# Nanobody substitutions at the surface of an archaeal (2Fe-2S)-binding protein

The site on this archaeal (2Fe-2S)-binding protein posed a problem of mixed chemistry. Its loops placed an acidic side chain and exposed backbone groups among cysteines and a valine, while the adjoining helical surface presented a tyrosine and methionines. A binder had to cover the nonpolar groups without leaving the polar ones buried and unpaired. All structures and outcomes described here were computed, and none was measured.

Target sequence: MAKVYIINDDKWVDVPDGENLGKLDGQSSILFACHEGVCGSCLSHIVEGKENLEEPSDYEKQMLEMMGASEDQRLLCITKIKGGEVKVKQ

Starting nanobody (VHH) sequence: EVQLVESGGGLVQAGGSLRLFCAASGFTISDYTIAWLRQAPGKRREWVALIKSDGTTYYADSVKDRFTISRDNAKNTVSLQMNSLKPEDTAIYFCARFSPDEEILWGQGTQVTVSS

Backbone model:
């Protein structure tokens, strides 16, 4: 089980290894909407453990660039966690 | 060959309405998420509204309750009804096809200008 620390809520959420972080929807204060990386609602800072996330796809990279995202931001709805621990902040 | 073509842009007074159309060629529009995005002068392109293949819709907060995205599968089109237009809505409006397995397909855009 991977674990995601939600800084906004000061809590950990367990997710299966390899799971899409869109699974956090309804389990934290992190906002989700479209779940397709288009609307940007799930854009979040990766504070720690970014090496535990799968690299962004070419699709995610294009969307992040269009949104002007900083290097520490990911679209959580289309981000997979490999395992281990990650800390995120919205 | 696959493409999206926007139409329906123009000049409108504040408080007015416009309807934009996005026509798909070379693919079935209902198989994809289609979104409208807009780019105002000097600004980044921003999403406006989207419709998923299952028909679910989402709107940016700035246009919620004023804009309506809809799909006409028989015509292979997506449209954007824009009501209560404000000068801040002035932009080039693009439709785009999104799929995680394929490159994003962009239309060329249609200009919407809202005068005060």
């Amino acid at each position: 089980m991977a674990k995601v620390y939600i800084i906004n809520d000061d809590k950990w959420v367990d997710v299966p290894d390899g799971e899409n972080l869109g699974k956090l929807d309804g389990q934290s204060s992190i906002l989700f909407a479209c779940h397709e990386g288009v609307c940007g609602s799930c854009l979040s800072h990766i504070v720690e453990g970014k090496e535990n996330l799968e690299e962004p796809s070419d699709y995610e990279k294009q969307m992040l660039e269009m949104m002007g995202a900083s290097e520490d931001q990911r679209l959580l709805c289309i981000t997979k966690i490999k395992g281990g621990e990650v800390k995120v902040k919205q | 060959e696959v493409q999206l073509v926007e139409s329906g842009g123009g000049l409108v007074q504040a408080g007015g309405s416009l309807r934009l159309f996005c026509a798909a060629s070379g693919f079935t529009i209902s198989d994809y998420t289609i979104a409208w995005l807009r780019q105002a002068p000097g600004k980044r392109r921003e999403w406006v509204a989207l419709i998923k293949s299952d028909g679910t819709t989402y709107y940016a907060d700035s246009v919620k309750d004023r804009f309506t995205i809809s799909r006409d599968n028989a015509k292979n089109t997506v449209s954007l009804q824009m009501n209560s237009l404000k000068p801040e809505d002035t932009a080039i409006y693009f439709c785009a096809r999104f799929s995680p397995d394929e490159e994003i397909l962009w239309g060329q855009g249609t200009q919407v200008t809202v005068s005060s």

Residues were numbered sequentially along each chain, not by an antibody scheme. In the starting model, the binder's Thr33, Leu50, Lys52 and Tyr58 met the target loop running from Ala33 to Val38, where Lys52 formed a salt bridge with Glu36. Phe98 and Ile104 of CDR3 lay against the target's Tyr59. Among the framework residues, Leu37, Arg45 and Trp106 touched the target's Met66, Trp47 covered its Cys39, and Arg44 hydrogen-bonded to the backbone of its Glu65. Each candidate carried one substitution in the binder and was compared with the working design, the best sequence up to that point.

## T33G

T33G, in CDR1, came out behind in the prediction. Threonine had hydrogen-bonded to the target's Glu36 and rested against it, whereas glycine, with no side chain, held no consistent contact. The binder's Leu50 also lost touch with the target's Val38. Removing a partner of the carboxylate probably accounted for the decline.

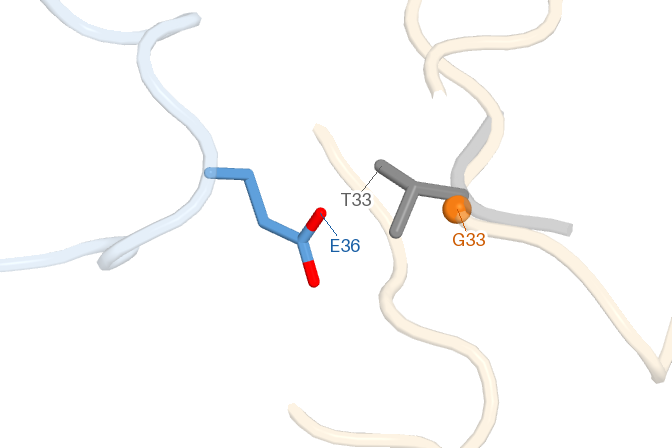
T33G beside the target's Glu36, with the old side chain in gray, the new residue in orange and target residues in blue. The close-ups each come from a single predicted structure, whose polar contacts are dashed; the text counts only contacts that most of the models share.

## S99V

The CDR3 substitution S99V was predicted to strengthen binding and became part of the working design. Serine and valine both only grazed the target's Tyr59, but neighboring binder residues gained contacts: Pro100 settled against the target's Glu36, and Asp101 hydrogen-bonded to its Ser57. Because a β-branched side chain restricts the backbone, valine may have acted indirectly by shaping the loop.

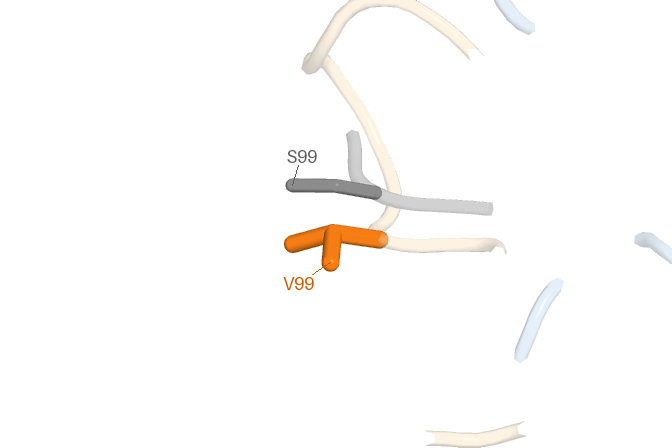
The S99V substitution, with no target residue near enough to be drawn.

## K52V

With K52V in CDR2, the candidate was much less likely to bind, by the model. Lysine had donated a hydrogen bond to the backbone of the target's Cys34. Valine, short and nonpolar, could not do so and merely brushed Glu36. The binder's Arg45 and Pro100 also lost their contacts with the target's Met66 and Glu36, respectively, suggesting a disturbance beyond the substituted site.

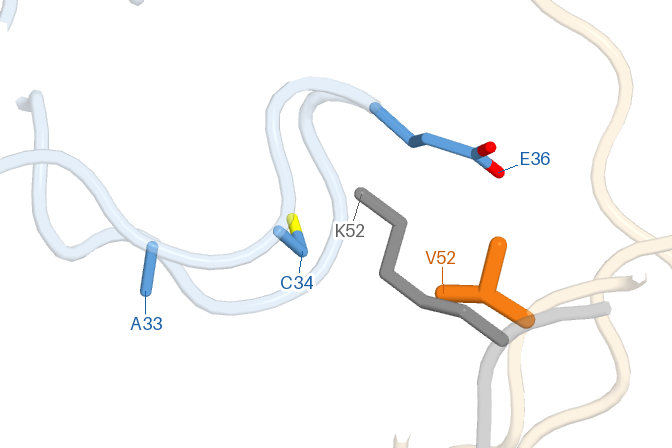
K52V near the target's Ala33, Cys34 and Glu36.

## Y58R

Y58R, also in CDR2, was computed to be strongly unfavorable. Tyrosine had covered the target's Ala33 and Cys34 and hydrogen-bonded to the Ala33 backbone. With arginine, the complex could not be modelled reliably, so no new contacts could be assigned. A flexible, charged chain was plausibly a poor replacement for a flat ring over these small residues.

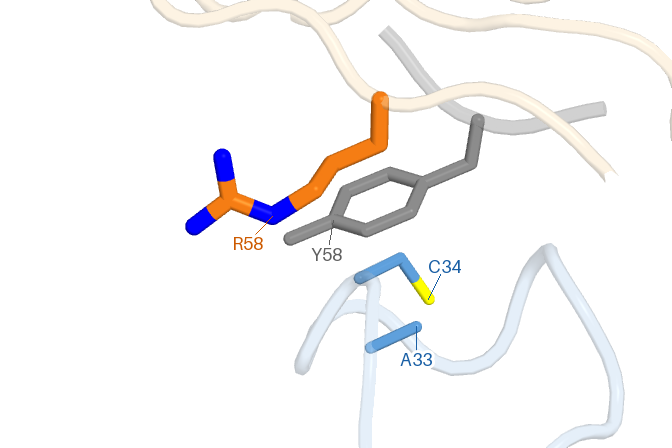
Y58R alongside Ala33 and Cys34 of the target.

## F98W

The F98W candidate fell far behind in the prediction. Phe98 of CDR3 had occupied a hydrophobic patch formed by the target's Val38, Tyr59 and Met63, and with tryptophan the binder's placement became uncertain. As the side chain remained aromatic and largely nonpolar, the bulk of the indole was the likeliest difficulty.

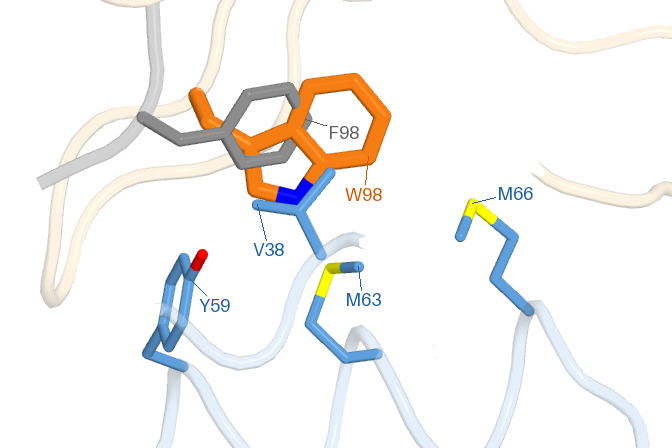
F98W among the target's Val38, Tyr59, Met63 and Met66.

## L50R

L50R was predicted to weaken binding severely. Leu50, in CDR2, had lain against the target's Cys34 and Val38, and the arginine candidate gave no dependable arrangement of the two chains. Placing a long, charged group against these nonpolar residues would be expected to crowd them and to cost the arginine much of its hydration.

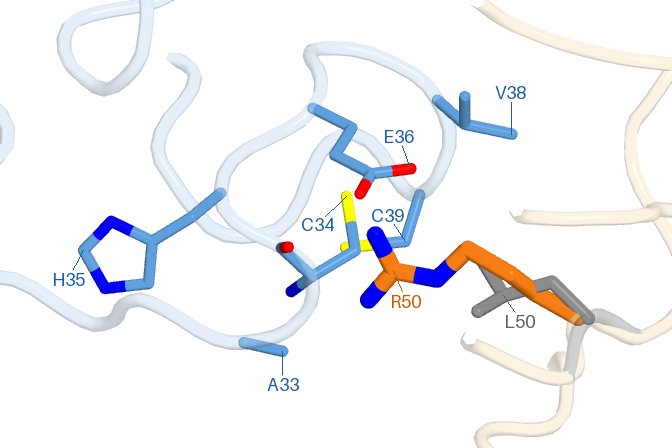
L50R laid onto the working design's pose, beside the target loop from Ala33 to Cys39.

## I104D

I104D was computed to be highly unfavorable. The CDR3 isoleucine had supplied a hydrocarbon surface for the target's Tyr59, and with aspartate the model found no convincing binding mode. A short carboxylate offers little nonpolar area and is costly to remove from water, which may explain the result.

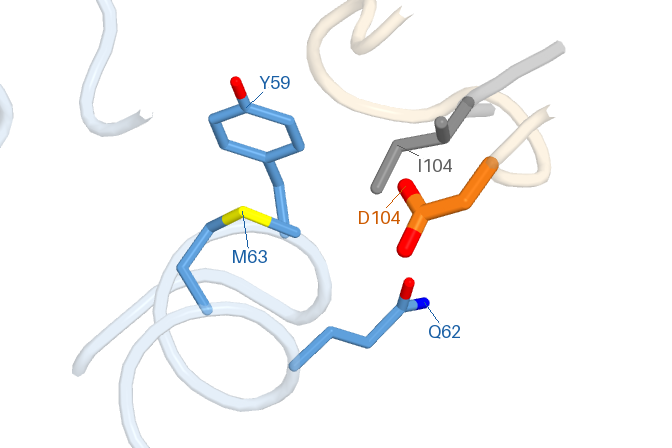
I104D near the target's Tyr59, Gln62 and Met63.

## I104H

At the same position, I104H also came out far behind in the prediction. Histidine can in principle stack on tyrosine, but here the isoleucine contact with the target's Tyr59 gave way to a complex of doubtful geometry. Together with the aspartate result, this suggested a preference for a nonpolar side chain, so Ile104 was retained.

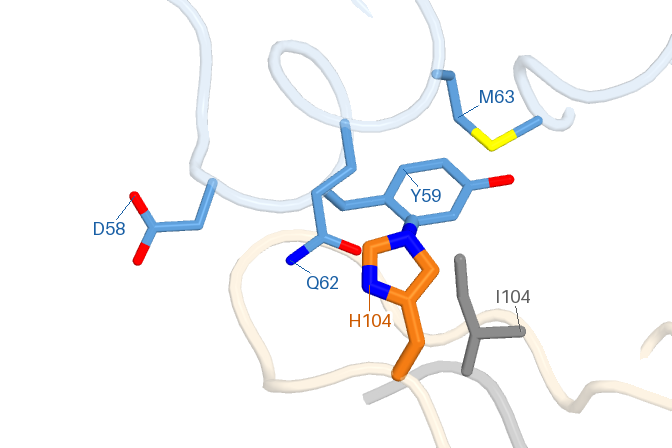
I104H with the target's Asp58, Tyr59, Gln62 and Met63.

## T33S

T33S made binding less likely, by the model. Serine preserved the hydrogen bond to the target's Glu36 but not threonine's close packing against it, and the binder's Pro100 lost contact with the same glutamate. Since both glycine and serine were computed to be unfavorable, threonine's methyl group appeared to contribute in a way that a hydroxyl alone could not.

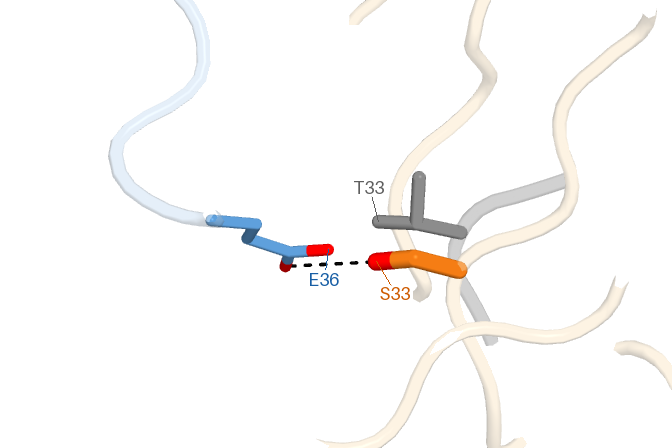
T33S next to Glu36 of the target.

## V99W

For V99W, the model predicted much weaker binding. Tryptophan, like valine, made only glancing contact with the target's Tyr59. However, both interactions that had arrived with valine disappeared: binder Pro100 with target Glu36, and binder Asp101 with target Ser57. Position 99 therefore seemed to matter through CDR3 conformation, with a compact branched residue serving better than either serine or a large ring.

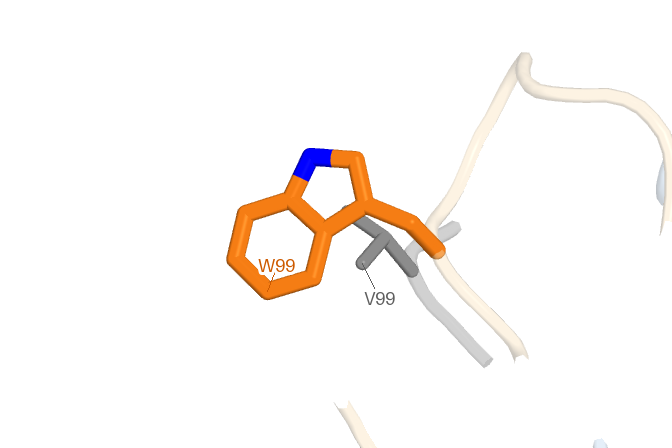
The V99W substitution, with no target residue within drawing range.

## P100H

The CDR3 substitution P100H was computed to be unfavorable. Proline had rested against the target's Glu36, whereas histidine lay against its Ile78 instead. The new contact apparently did not compensate for the old one, or for the loss of proline's constraint on the backbone.

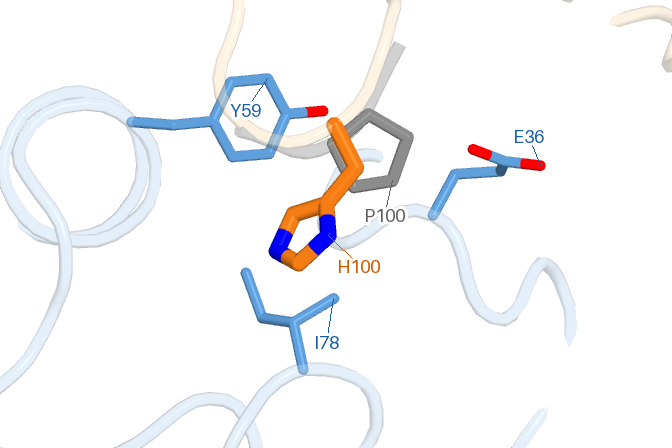
P100H among the target's Glu36, Tyr59 and Ile78.

## K52M

K52M was predicted to weaken binding substantially. Methionine approaches lysine in length but lacks its ammonium group, and the hydrogen bond to the target's Cys34 backbone was replaced by marginal contact with Cys34 and Glu36. The binder's Ile104 also parted from the target's Tyr59. Reach alone was evidently insufficient, which pointed to a need for the charged donor at the tip.

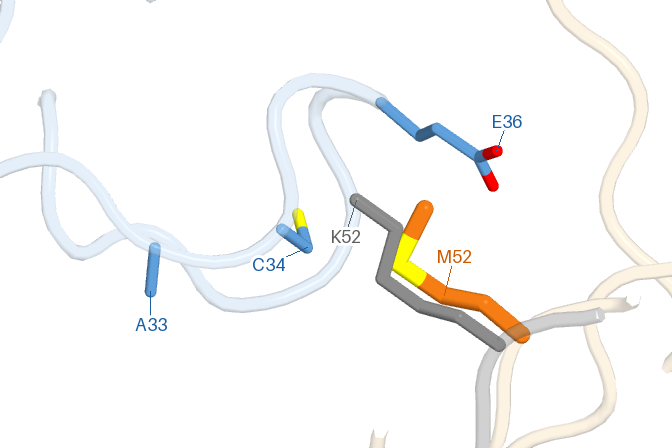
K52M beside Ala33, Cys34 and Glu36 of the target.

## K52P

The prediction placed K52P far behind the working design. Proline could not supply lysine's hydrogen bond to the target's Cys34 backbone, and no trustworthy complex emerged. It may also have distorted CDR2, although the missing donor was the feature it shared with valine and methionine. Lys52 stayed in place.

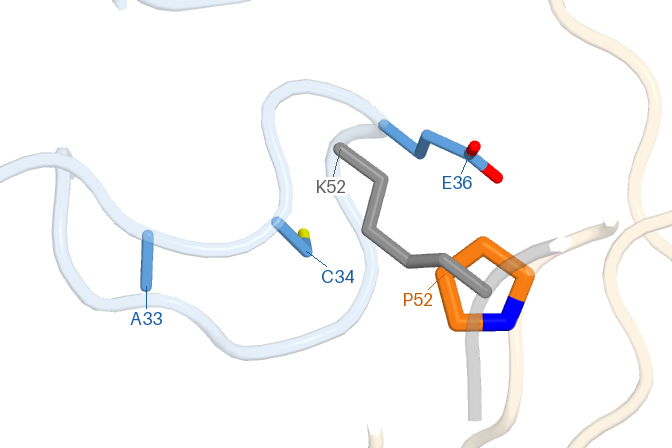
K52P facing the target's Ala33, Cys34 and Glu36.

## D101E

D101E left predicted binding essentially unchanged. In CDR3, aspartate had hydrogen-bonded to the target's Ser57, while the longer glutamate lay against that serine without the bond. Either the hydrogen bond contributed little or the new contact offset its loss. With no clear gain, the working design kept Asp101.

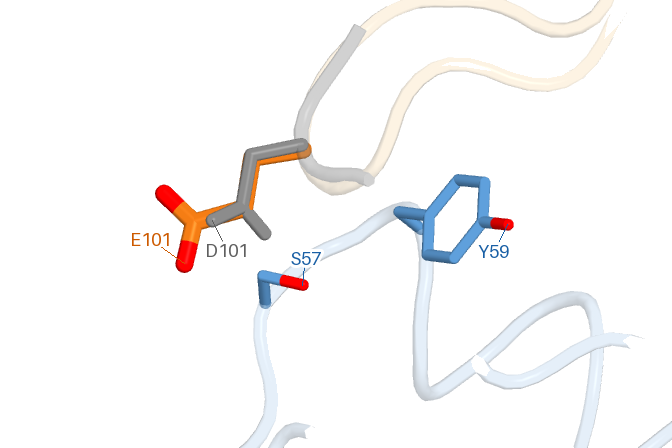
D101E near the target's Ser57 and Tyr59.

## Y58F

Y58F was computed to be about neutral and was not carried forward. Phenylalanine still covered the target's Ala33 and Cys34, but without a hydroxyl it made no hydrogen bond to the Ala33 backbone. Set against the large predicted loss with arginine, this indicated that the aromatic ring provided most of the position's value.

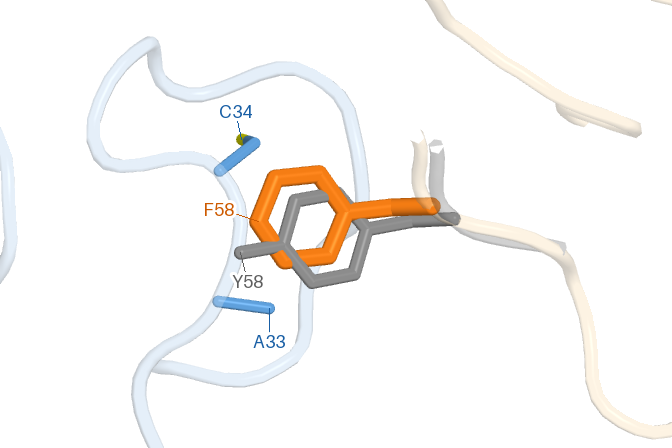
Y58F against Ala33 and Cys34 of the target.

## A35L

By the model, the CDR1 substitution A35L made binding far less likely. Alanine had only just reached the target's Val38, yet the leucine candidate could not be positioned on the target with confidence. The slight original contact did not explain so large an effect, though there may have been no room for a bigger side chain.

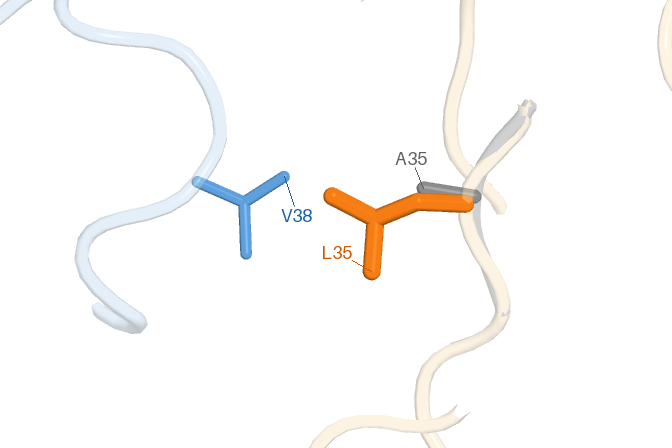
A35L superimposed on the working design's pose, next to the target's Val38.

## P100Y

P100Y came out well behind in the prediction. Tyrosine exchanged proline's contact with the target's Glu36 for contacts with its Tyr59 and Ile78, and the binder's Asp101 lost its hydrogen bond to the target's Ser57. As with histidine, reaching new surface did not help. Both results were consistent with a loop that depended on the small, rigid proline.

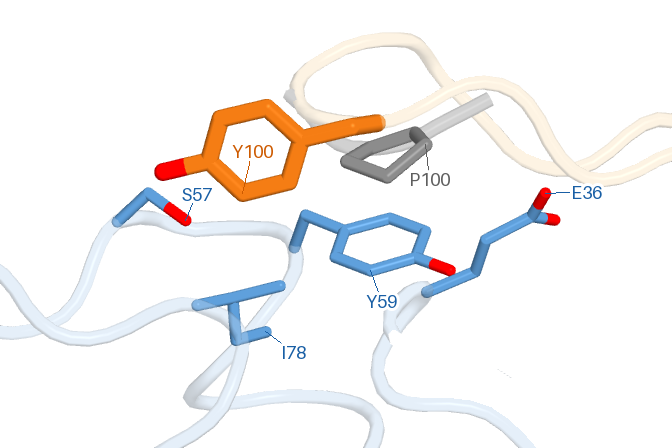
P100Y with the target's Glu36, Ser57, Tyr59 and Ile78.

## F98L

F98L was predicted to strengthen binding greatly and was adopted into the working design. Leucine contacted the same target residues as phenylalanine: Val38, Tyr59 and Met63. Elsewhere, the binder's Lys52 regained the salt bridge with the target's Glu36 seen in the starting model, while its Leu50 lost contact with Val38. With tryptophan far behind phenylalanine and leucine far ahead, the patch appeared to suit a smaller, more adaptable hydrophobe, which may have let the binder seat better against the target loop.

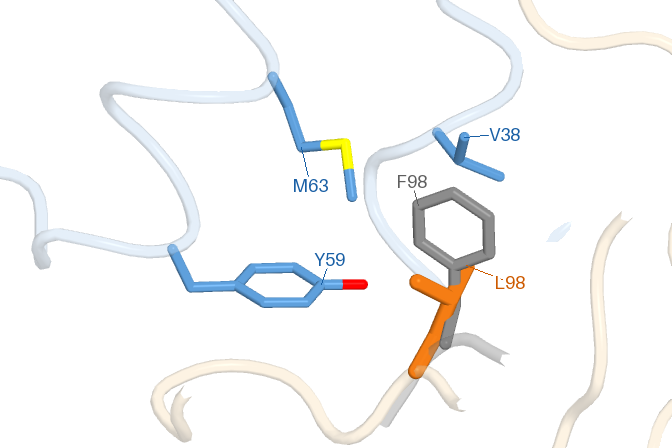
F98L among Val38, Tyr59 and Met63 of the target.

## The final design

The best design overall carried F98L/S99V. It came out far ahead of the starting nanobody in the prediction, and its interface was modelled with confidence.

Final sequence: EVQLVESGGGLVQAGGSLRLFCAASGFTISDYTIAWLRQAPGKRREWVALIKSDGTTYYADSVKDRFTISRDNAKNTVSLQMNSLKPEDTAIYFCARLVPDEEILWGQGTQVTVSS

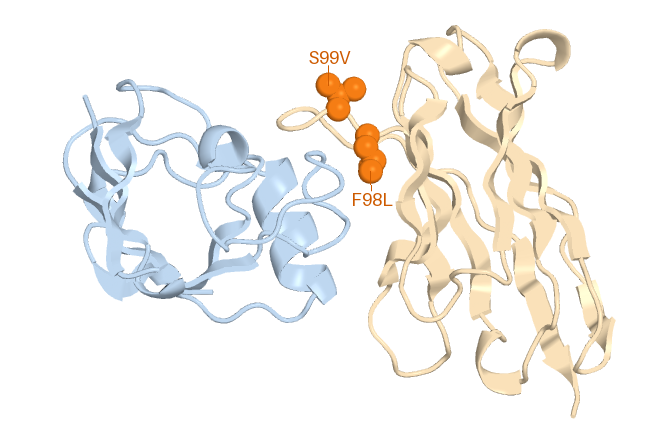
The whole final complex, with the target in pale blue, the binder in pale orange and the side chains that differ from the start as orange spheres.

## What the predictions favored at this target

At the target's Ala33–Glu36 loop, the predictions favored polar partners supported by close packing. Binder position 52 called for lysine, which paired with both the Cys34 backbone and the Glu36 carboxylate in the final model. Position 33 was best served by threonine, which offered Glu36 both a hydroxyl and a methyl group. Position 58 needed an aromatic ring over Ala33 and Cys34, with or without a hydroxyl, and position 50 favored leucine against Cys34.

Around the target's Val38, Tyr59 and Met63, the preference was for moderately sized aliphatic side chains, namely leucine at binder position 98 and isoleucine at 104. Val99 and Pro100 appeared to hold CDR3 in a productive shape, while position 101 accepted either acidic residue. Framework contacts with the target's Cys39, Glu65 and Met66 were present in the final model, but their importance was not tested.

The predictions argued against added bulk at binder positions 35, 98, 99 and 100, against arginine at 50 or 58, and against polar side chains at 104. They also disfavored trimming Thr33 or removing the charged donor at 52. Overall, they favored compact hydrophobes that fitted the existing surface, together with intact polar partners for the target's Glu36 and Cys34 backbone.